# Nanobody mutations against a Halococcus thailandensis Hth domain-containing protein

Target, Hth domain-containing protein: MNDERDEQSGRFKQKYDPEQILEAVREEDGGATASEVADRLDAPRRSIHTRLSQLHEHGRLGKRDVGPSVLWTVADTEER

Starting nanobody, numbered sequentially along the chain: QVQLQESGGGLVQAGGSLRLSCAVSGSTSNIRATDWYRQAPGKQRELVASLSSSGGALYADSVKGRFTITRDNAKNTVYLQMNSLKPEDTAVYYCHALQRVEGSPFVYSGYWGQGTQVTVSS

Co-folded model of the target and the binder:
């Protein structure tokens, strides 16, 4: 639950929740760039890149170079 | 392969604290991360916290600042310290481990514990 807590100060604080980042990556067929995720979440690219890197460290994203771009993909996990 | 056993759940008053434990055993090489998820009635299971094999911690925004994930390597146990508990934290909490499949740099096996109930009363 990281809903809209933009009550009185108008604050949007949940732009970087891990599940929202993962879902944004899933929405980009074939992988997502940091810019695409940032645009989808209306969030700063640098903050998104930090979160993508963190999720990769935790095994939740794959990362590969495709030409000049870095593409992030949701990791292939077989649940047991 | 990997076996996970949670403990430490229970009933606690709002504002209180609880520490969950996840004992990790079996074939534990190549574990990339050990995580806590939770599932409240009628909701999807959601990631709460993750601890990478390199020691980095990652938290859902809803628990950041209140929950801390740590590991005791000597005991092969991962902990979730939960402070300032709210009724909204009521859920079954599950331990989860991601193990990299040998020979496959992008494929993981995920393993689940049986879960432990946390109930936070107002």
């Amino acid at each position: 639950m990281n809903d809209e807590r933009d009550e009185q100060s108008g604050r949007f604080k949940q732009k970087y929740d891990p599940e929202q980042i993962l879902e944004a990556v899933r929405e980009e067929d074939g992988g997502a760039t940091a810019s695409e995720v940032a645009d989808r979440l209306d969030a700063p690219r640098r903050s998104i890149h930090t979160r993508l890197s963190q999720l990769h460290e935790h095994g939740r994203l794959g990362k590969r170079d495709v030409g000049p771009s870095v593409l992030w993909t949701v990791a292939d996990t077989e649940e047991r | 392969q990997v076996q996970l056993q949670e403990s430490g759940g229970g009933l606690v008053q709002a504002g209180g604290s609880l520490r969950l434990s996840c004992a990790v055993s079996g074939s534990t090489s190549n574990i990339r991360a050990t995580d806590w998820y939770r599932q409240a009635p009628g909701k999807q299971r959601e990631l709460v916290a993750s601890l990478s094999s390199s020691g980095g911690a990652l938290y859902a925004d809803s628990v950041k600042g209140r929950f801390t994930i740590t590991r005791d390597n000597a005991k092969n146990t991962v902990y979730l310290q939960m402070n300032s508990l709210k009724p909204e934290d009521t859920a079954v909490y599950y331990c989860h481990a991601l193990q990299r499949v040998e020979g496959s740099p992008f494929v993981y096996s995920g393993y689940w514990g049986q879960g432990t109930q946390v109930t936070v009363s107002s």

All structures and binding outcomes here are computed, not measured.

## G56W and S109R

In the binder, G56 (CDR2) hydrogen-bonds through its backbone to target H58, and S109 (CDR3) hydrogen-bonds to target R80. Compared with the starting design, the first incumbent, this variant shows a large loss of predicted affinity. No reliable complex emerges. Tryptophan may be too bulky, or the new arginine may repel target R80.

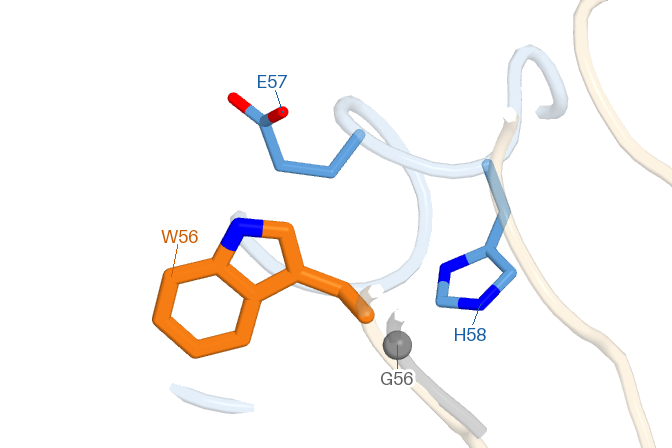
G56W beside target E57 and H58, with the old side chain gray, the new one orange and target residues blue. In every panel, a dashed line is a polar contact in that particular model; the discussion ignores those that don't recur across predictions.

## S50T and L58F

In CDR2, S50 hydrogen-bonds to target H58, while L58 rests against target P18, Q54, L55 and H58. In this variant, the modelled interaction is greatly weakened. Its placement is uncertain, but either larger side chain could crowd target H58.

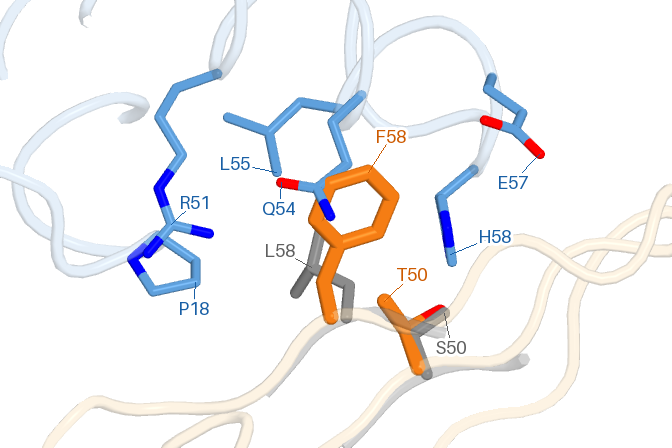
S50T and L58F overlaid on the earlier complex, with target P18, Q54, L55 and H58.

## G56S and S109N

These mutations replace binder G56 and S109, the partners of target H58 and R80. Together they are predicted to make the binder more potent, and the variant becomes the incumbent. S56 keeps the backbone bond and adds side-chain hydrogen bonds to target Q54 and H58, while N109 still holds target R80. The added hydroxyl plausibly helps, though neither mutation is tested alone.

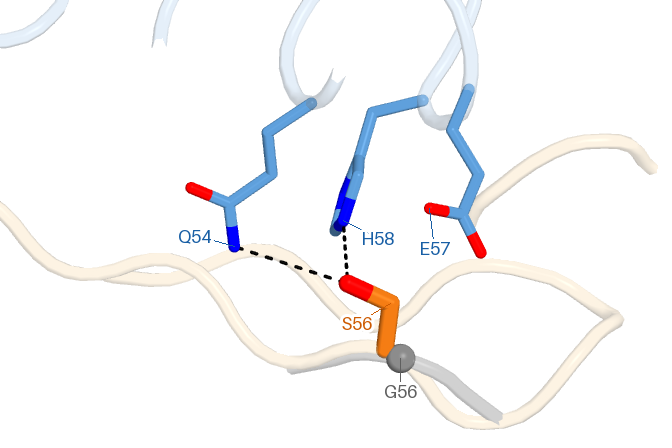
G56S with target Q54, E57 and H58.

## L58D and Y108P

Binder L58 touches target P18, Q54 and H58. Y108 (CDR3) covers target G59, A75 and T77 and pairs its backbone with target D76 and E78. The variant gives a large predicted affinity loss, with no dependable binding geometry. Aspartate probably puts charge where a nonpolar group fits, and proline lacks the amide hydrogen used in strand pairing.

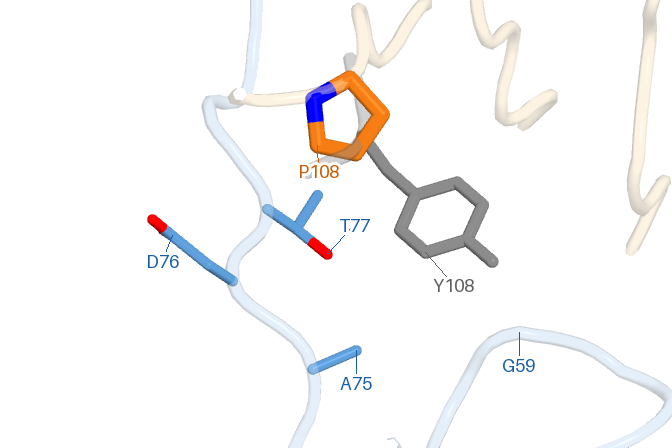
Y108P overlaid on the earlier complex, with target G59, A75, D76 and T77.

## S52G and L98F

S52 (CDR2) hydrogen-bonds to target E57, and L98 (CDR3) lies against target G59 and T77. With these mutations, predicted binding worsens sharply. The new contacts cannot be trusted, but glycine removes a hydroxyl suited to glutamate, and phenylalanine may overfill the leucine's space.

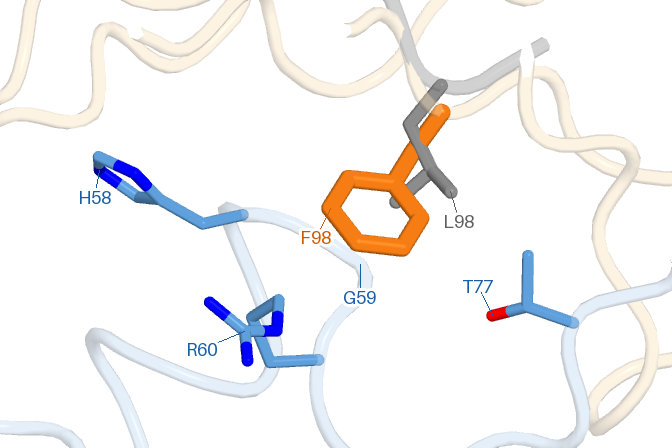
L98F with target H58, G59, R60 and T77.

## N109Q and G110Y

In CDR3, N109 hydrogen-bonds to target R80, and G110 pairs with the backbone of target E78 and R80. Against the incumbent, the variant loses much of its predicted affinity. The complex is poorly defined, possibly because tyrosine cannot fit beside the paired strand.

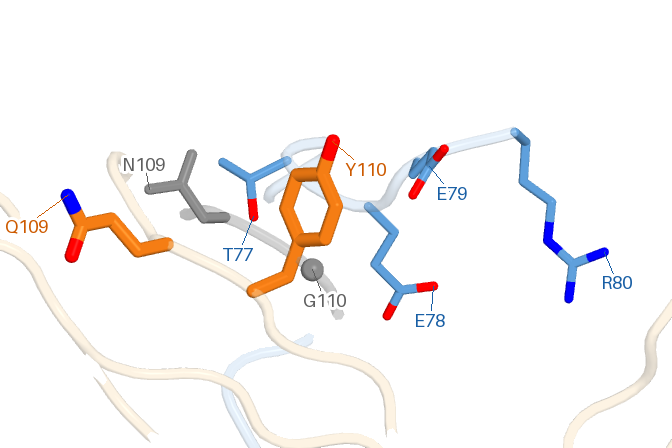
N109Q and G110Y with target T77 through R80.

## S56K and L58M

Binder S56 hydrogen-bonds to target Q54 and H58, and binder L58 touches both, plus target P18. The computed interaction is much weaker in this variant. K56 reaches target E57 but lacks serine's side-chain bonds, M58 trades target P18 for L55, and binder A57 loses its bond to target Q54. Binder E46 also nears the like-charged target D17. These costs apparently outweigh a new salt bridge from binder D35 to target R60.

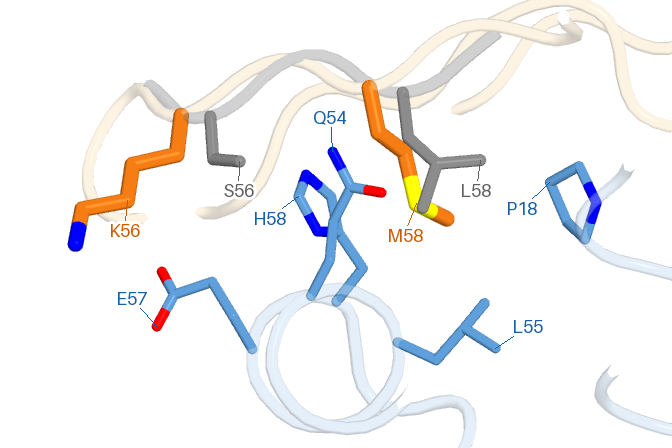
S56K and L58M with target P18, Q54, L55, E57 and H58.

## A57M and L58I

The backbone of A57 (CDR2) bonds to target Q54, next to binder L58 on target P18, Q54 and H58. The mutations are expected to leave the binder about equally potent, so the incumbent stays. M57 keeps the backbone bond, I58 gives up target P18, and binder S52 loses its bond to target E57. Isoleucine's similar size and nonpolar character may explain the tolerance.

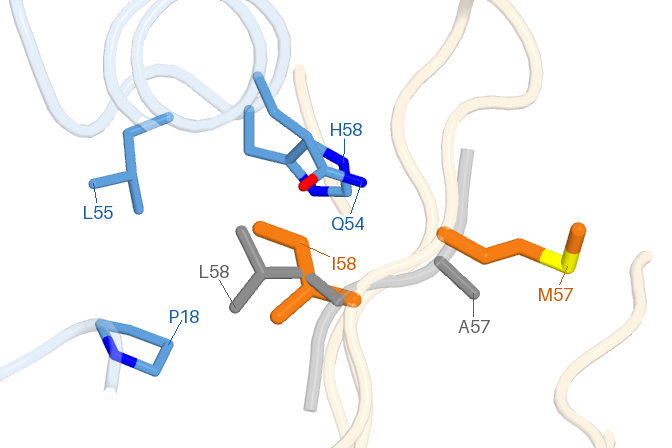
A57M and L58I with target P18, Q54, L55 and H58.

## A57L and Y108W

Binder A57 bonds to target Q54, and the ring of binder Y108 spans target G59, A75 and T77. The result is a steep fall in predicted affinity. Both positions keep their backbone bonds, and W108 hydrogen-bonds to target G59 but leaves A75 and T77. CDR2 also loses side-chain bonds to target E57 and Q54 and contact with P18, suggesting a poorer fit in both loops.

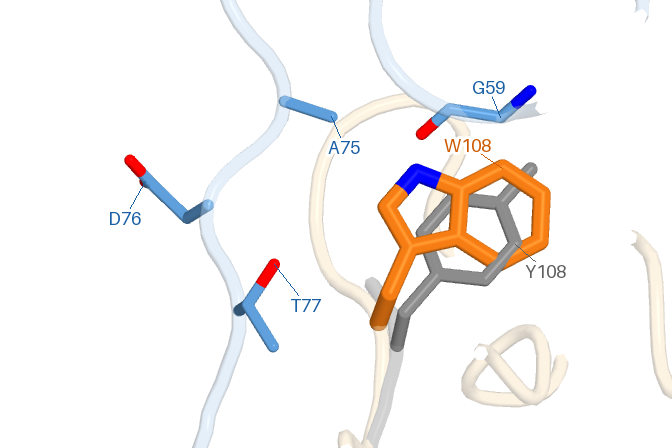
Y108W with target G59, A75, D76 and T77.

## L51F and L58G

In CDR2, L51 only grazes target H58, whereas L58 sits against target P18, Q54 and H58. Here, modelled binding deteriorates greatly, and no clear arrangement is found. Glycine removes the packing side chain, and phenylalanine might disturb the loop's own structure.

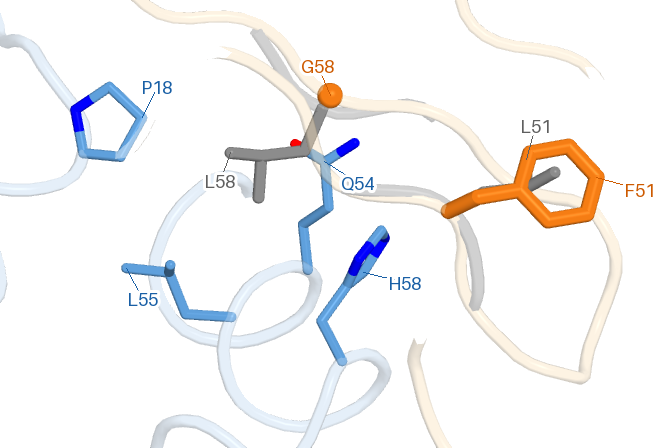
L51F and L58G overlaid on the earlier complex, with target P18, Q54, L55 and H58.

## S50A and L51V

Binder S50 hydrogen-bonds to target H58, which its neighbour L51 hardly reaches. Relative to the incumbent, the variant has far lower predicted affinity. Its interface is unresolved. Alanine cannot make serine's bond, and the earlier S50T variant hints that size may matter as well as the hydroxyl.

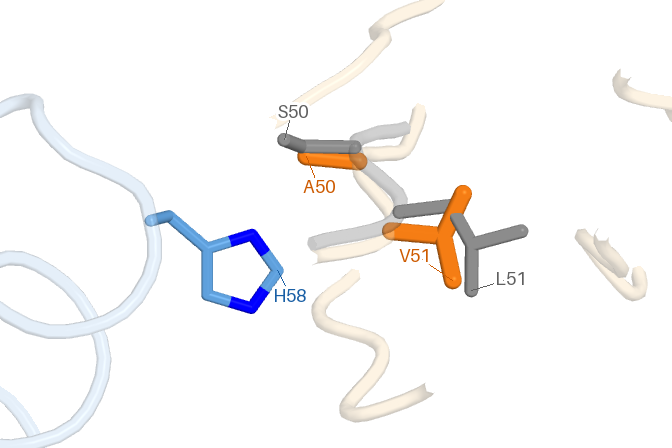
S50A and L51V with target H58.

## H96Y and V107N

In CDR3, H96 hydrogen-bonds to target E79, and V107 brushes target D76. The predicted interaction is severely weakened in this variant. Without a trustworthy complex the cause is unclear, although tyrosine may be too long for the histidine's site.

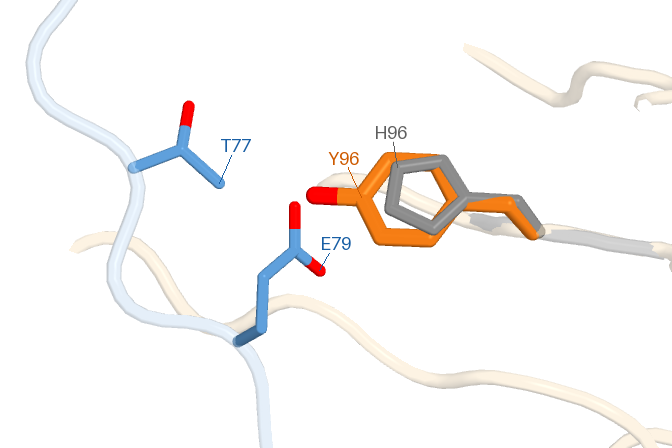
H96Y overlaid on the earlier complex, with target T77 and E79.

## R32Y and Y108L

R32 (CDR1) hydrogen-bonds to the backbone of target H56 and E57, and binder Y108 covers target G59, A75 and T77. The pair is predicted to make the binder far less potent. Y32 merely touches target G59, L108 keeps its strand pairing but loses target A75 and T77, and binder F106 loses its backbone bond to target D76. Arginine probably suits the exposed carbonyls at this helix end, and leucine offers less surface than tyrosine.

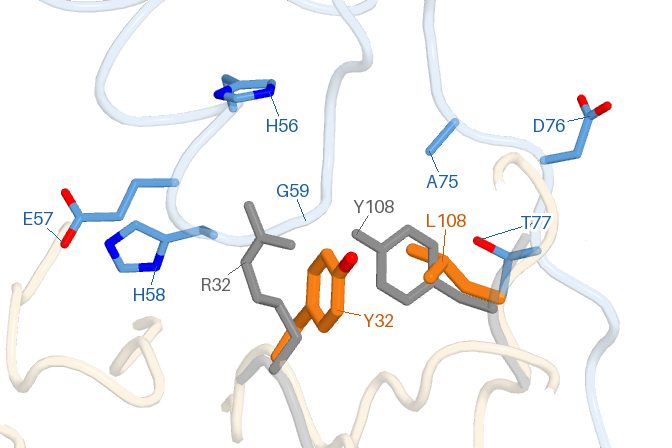
R32Y and Y108L with target H56 through G59 and A75 through T77.

## V107T and G110A

Binder V107 has little contact with target D76, and binder G110 pairs with target E78 and R80. The variant yields a predicted affinity gain and becomes the incumbent. A110 preserves the pairing and adds contact with target E79, while T107 stays peripheral. Target R60 gains a salt bridge from binder D35 and contact with binder L98, which leaves target T77. Binder S56 and H96 lose their bonds to target Q54 and E79, respectively. A methyl may fill a small gap at position 110, though the credit cannot be separated from V107T.

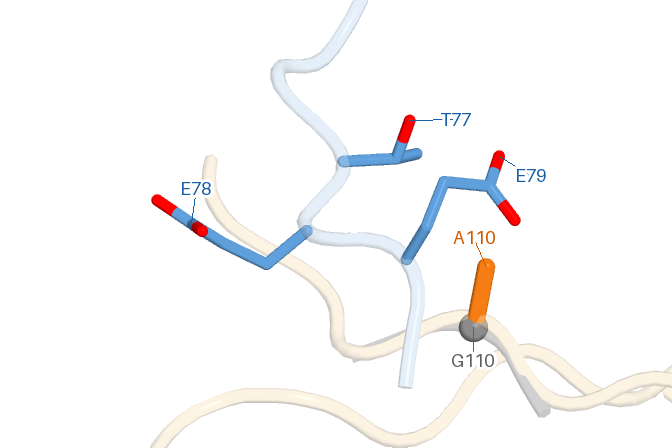
G110A with target T77, E78 and E79.

## S54T and L98K

S54 (CDR2) hydrogen-bonds to target E57, and binder L98 now lies against target G59 and R60. With these mutations, computed binding worsens. T54 keeps its bond, K98 shifts from target R60 to T77, and CDR2 regains a bond to target Q54 while losing some packing against H58 and P18. Lysine may be unwelcome beside the positive target R60.

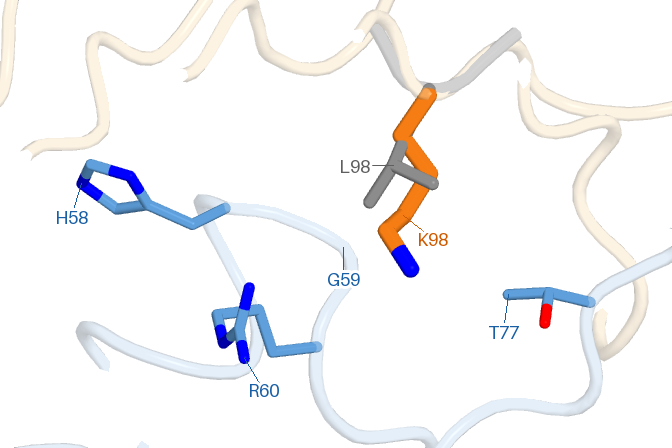
L98K with target H58, G59, R60 and T77.

## D35R and A110H

D35 (CDR1) forms the salt bridge with target R60, and binder A110 sits against target E79. Compared with the incumbent, the variant shows a large drop in expected affinity and cannot be placed reliably. Charge reversal likely repels target R60, and histidine, like tyrosine, may be too big at position 110.

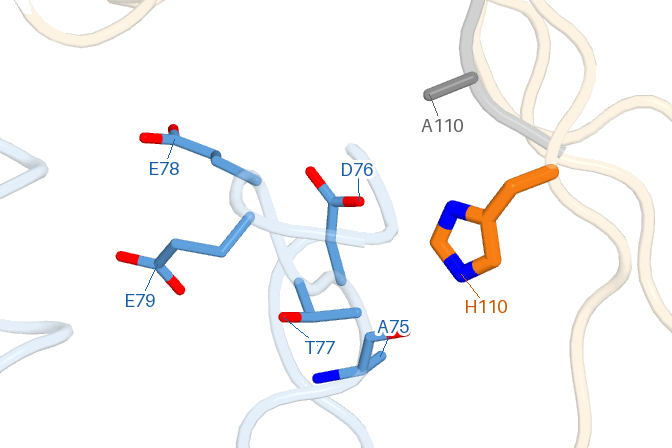
A110H with target A75 through E79.

## R32P and S52N

Binder R32 bonds to the backbone of target H56 and E57, and binder S52 to the E57 side chain. In this variant, the modelled interaction is far weaker, with no settled geometry. Proline cannot donate arginine's hydrogen bonds, and asparagine may not fit serine's space.

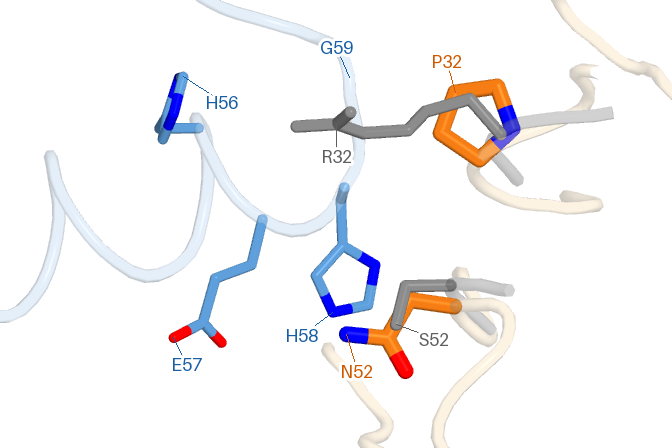
R32P and S52N with target H56 through G59.

## D35Y and S56T

Binder D35 pairs with target R60, and binder S56 hydrogen-bonds to target H58. The mutations are predicted to leave the binder much less potent. The resulting contacts are uncertain, but tyrosine forfeits the salt bridge, and threonine's branch could crowd the loop.

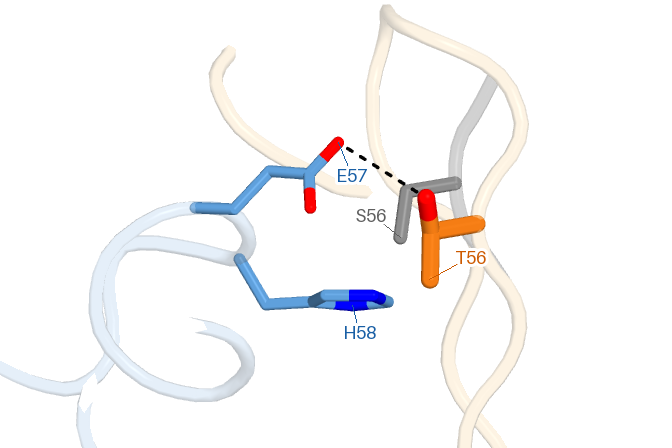
S56T with target E57 and H58.

## A57P and F106N

Binder A57 now only skims target Q54 and H58. F106 (CDR3) touches target G62 and pairs with the backbone of target D76. The variant brings a predicted affinity gain and becomes the incumbent. N106 keeps both contacts, P57 stays marginal, binder S50 gains a bond to target R60, and binder S56 loses its side-chain bond to target H58. These contacts do not clearly explain the gain, though proline might stiffen CDR2 helpfully.

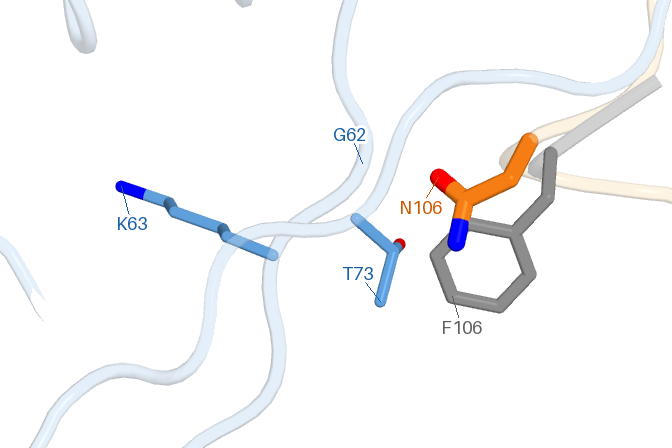
F106N with target G62, K63 and T73.

## G56S, A57P, F106N, V107T, S109N and G110A together

The best design carries these six mutations. Its interface is modelled with confidence, and it is predicted to bind far better than the starting nanobody.

Final sequence: QVQLQESGGGLVQAGGSLRLSCAVSGSTSNIRATDWYRQAPGKQRELVASLSSSGSPLYADSVKGRFTITRDNAKNTVYLQMNSLKPEDTAVYYCHALQRVEGSPNTYNAYWGQGTQVTVSS

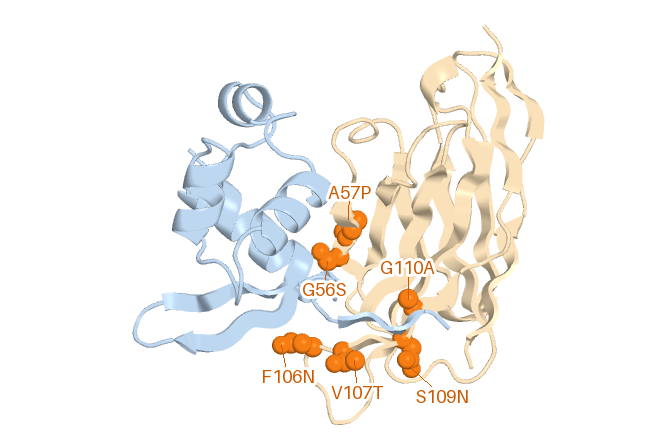
The final complex, with the target pale blue, the binder pale orange and mutated side chains as orange spheres.

## What this target wants from a binder

The predictions favor a binder that holds both the target's helix end, around H56 to R60, and its strand from D76 to E79. Because mutations come in pairs, individual preferences are inferences.

At the helix end, the favored binder has arginine at 32 to bond with the target backbone, and small serines at 50, 52, 54 and 56 around target E57 and H58. Binder position 58 suits leucine or isoleucine. Target R60 is met by binder D35, Y37 and S50, with a nonpolar L98 alongside.

Along the strand, the predictions favor backbone pairing through binder positions 106, 108 and 110, with tyrosine at 108 and a residue as small as alanine at 110. Binder N109 and Y111 engage target R80, and binder W112 bonds to target E79.

In the binder, the predictions argue against bulk at 56 or 110, proline at 108, and positive charge at 35, 98 or 109 near the target's arginines. They also disfavor replacing R32, S50 or S52, or giving up the branched nonpolar side chain at 58.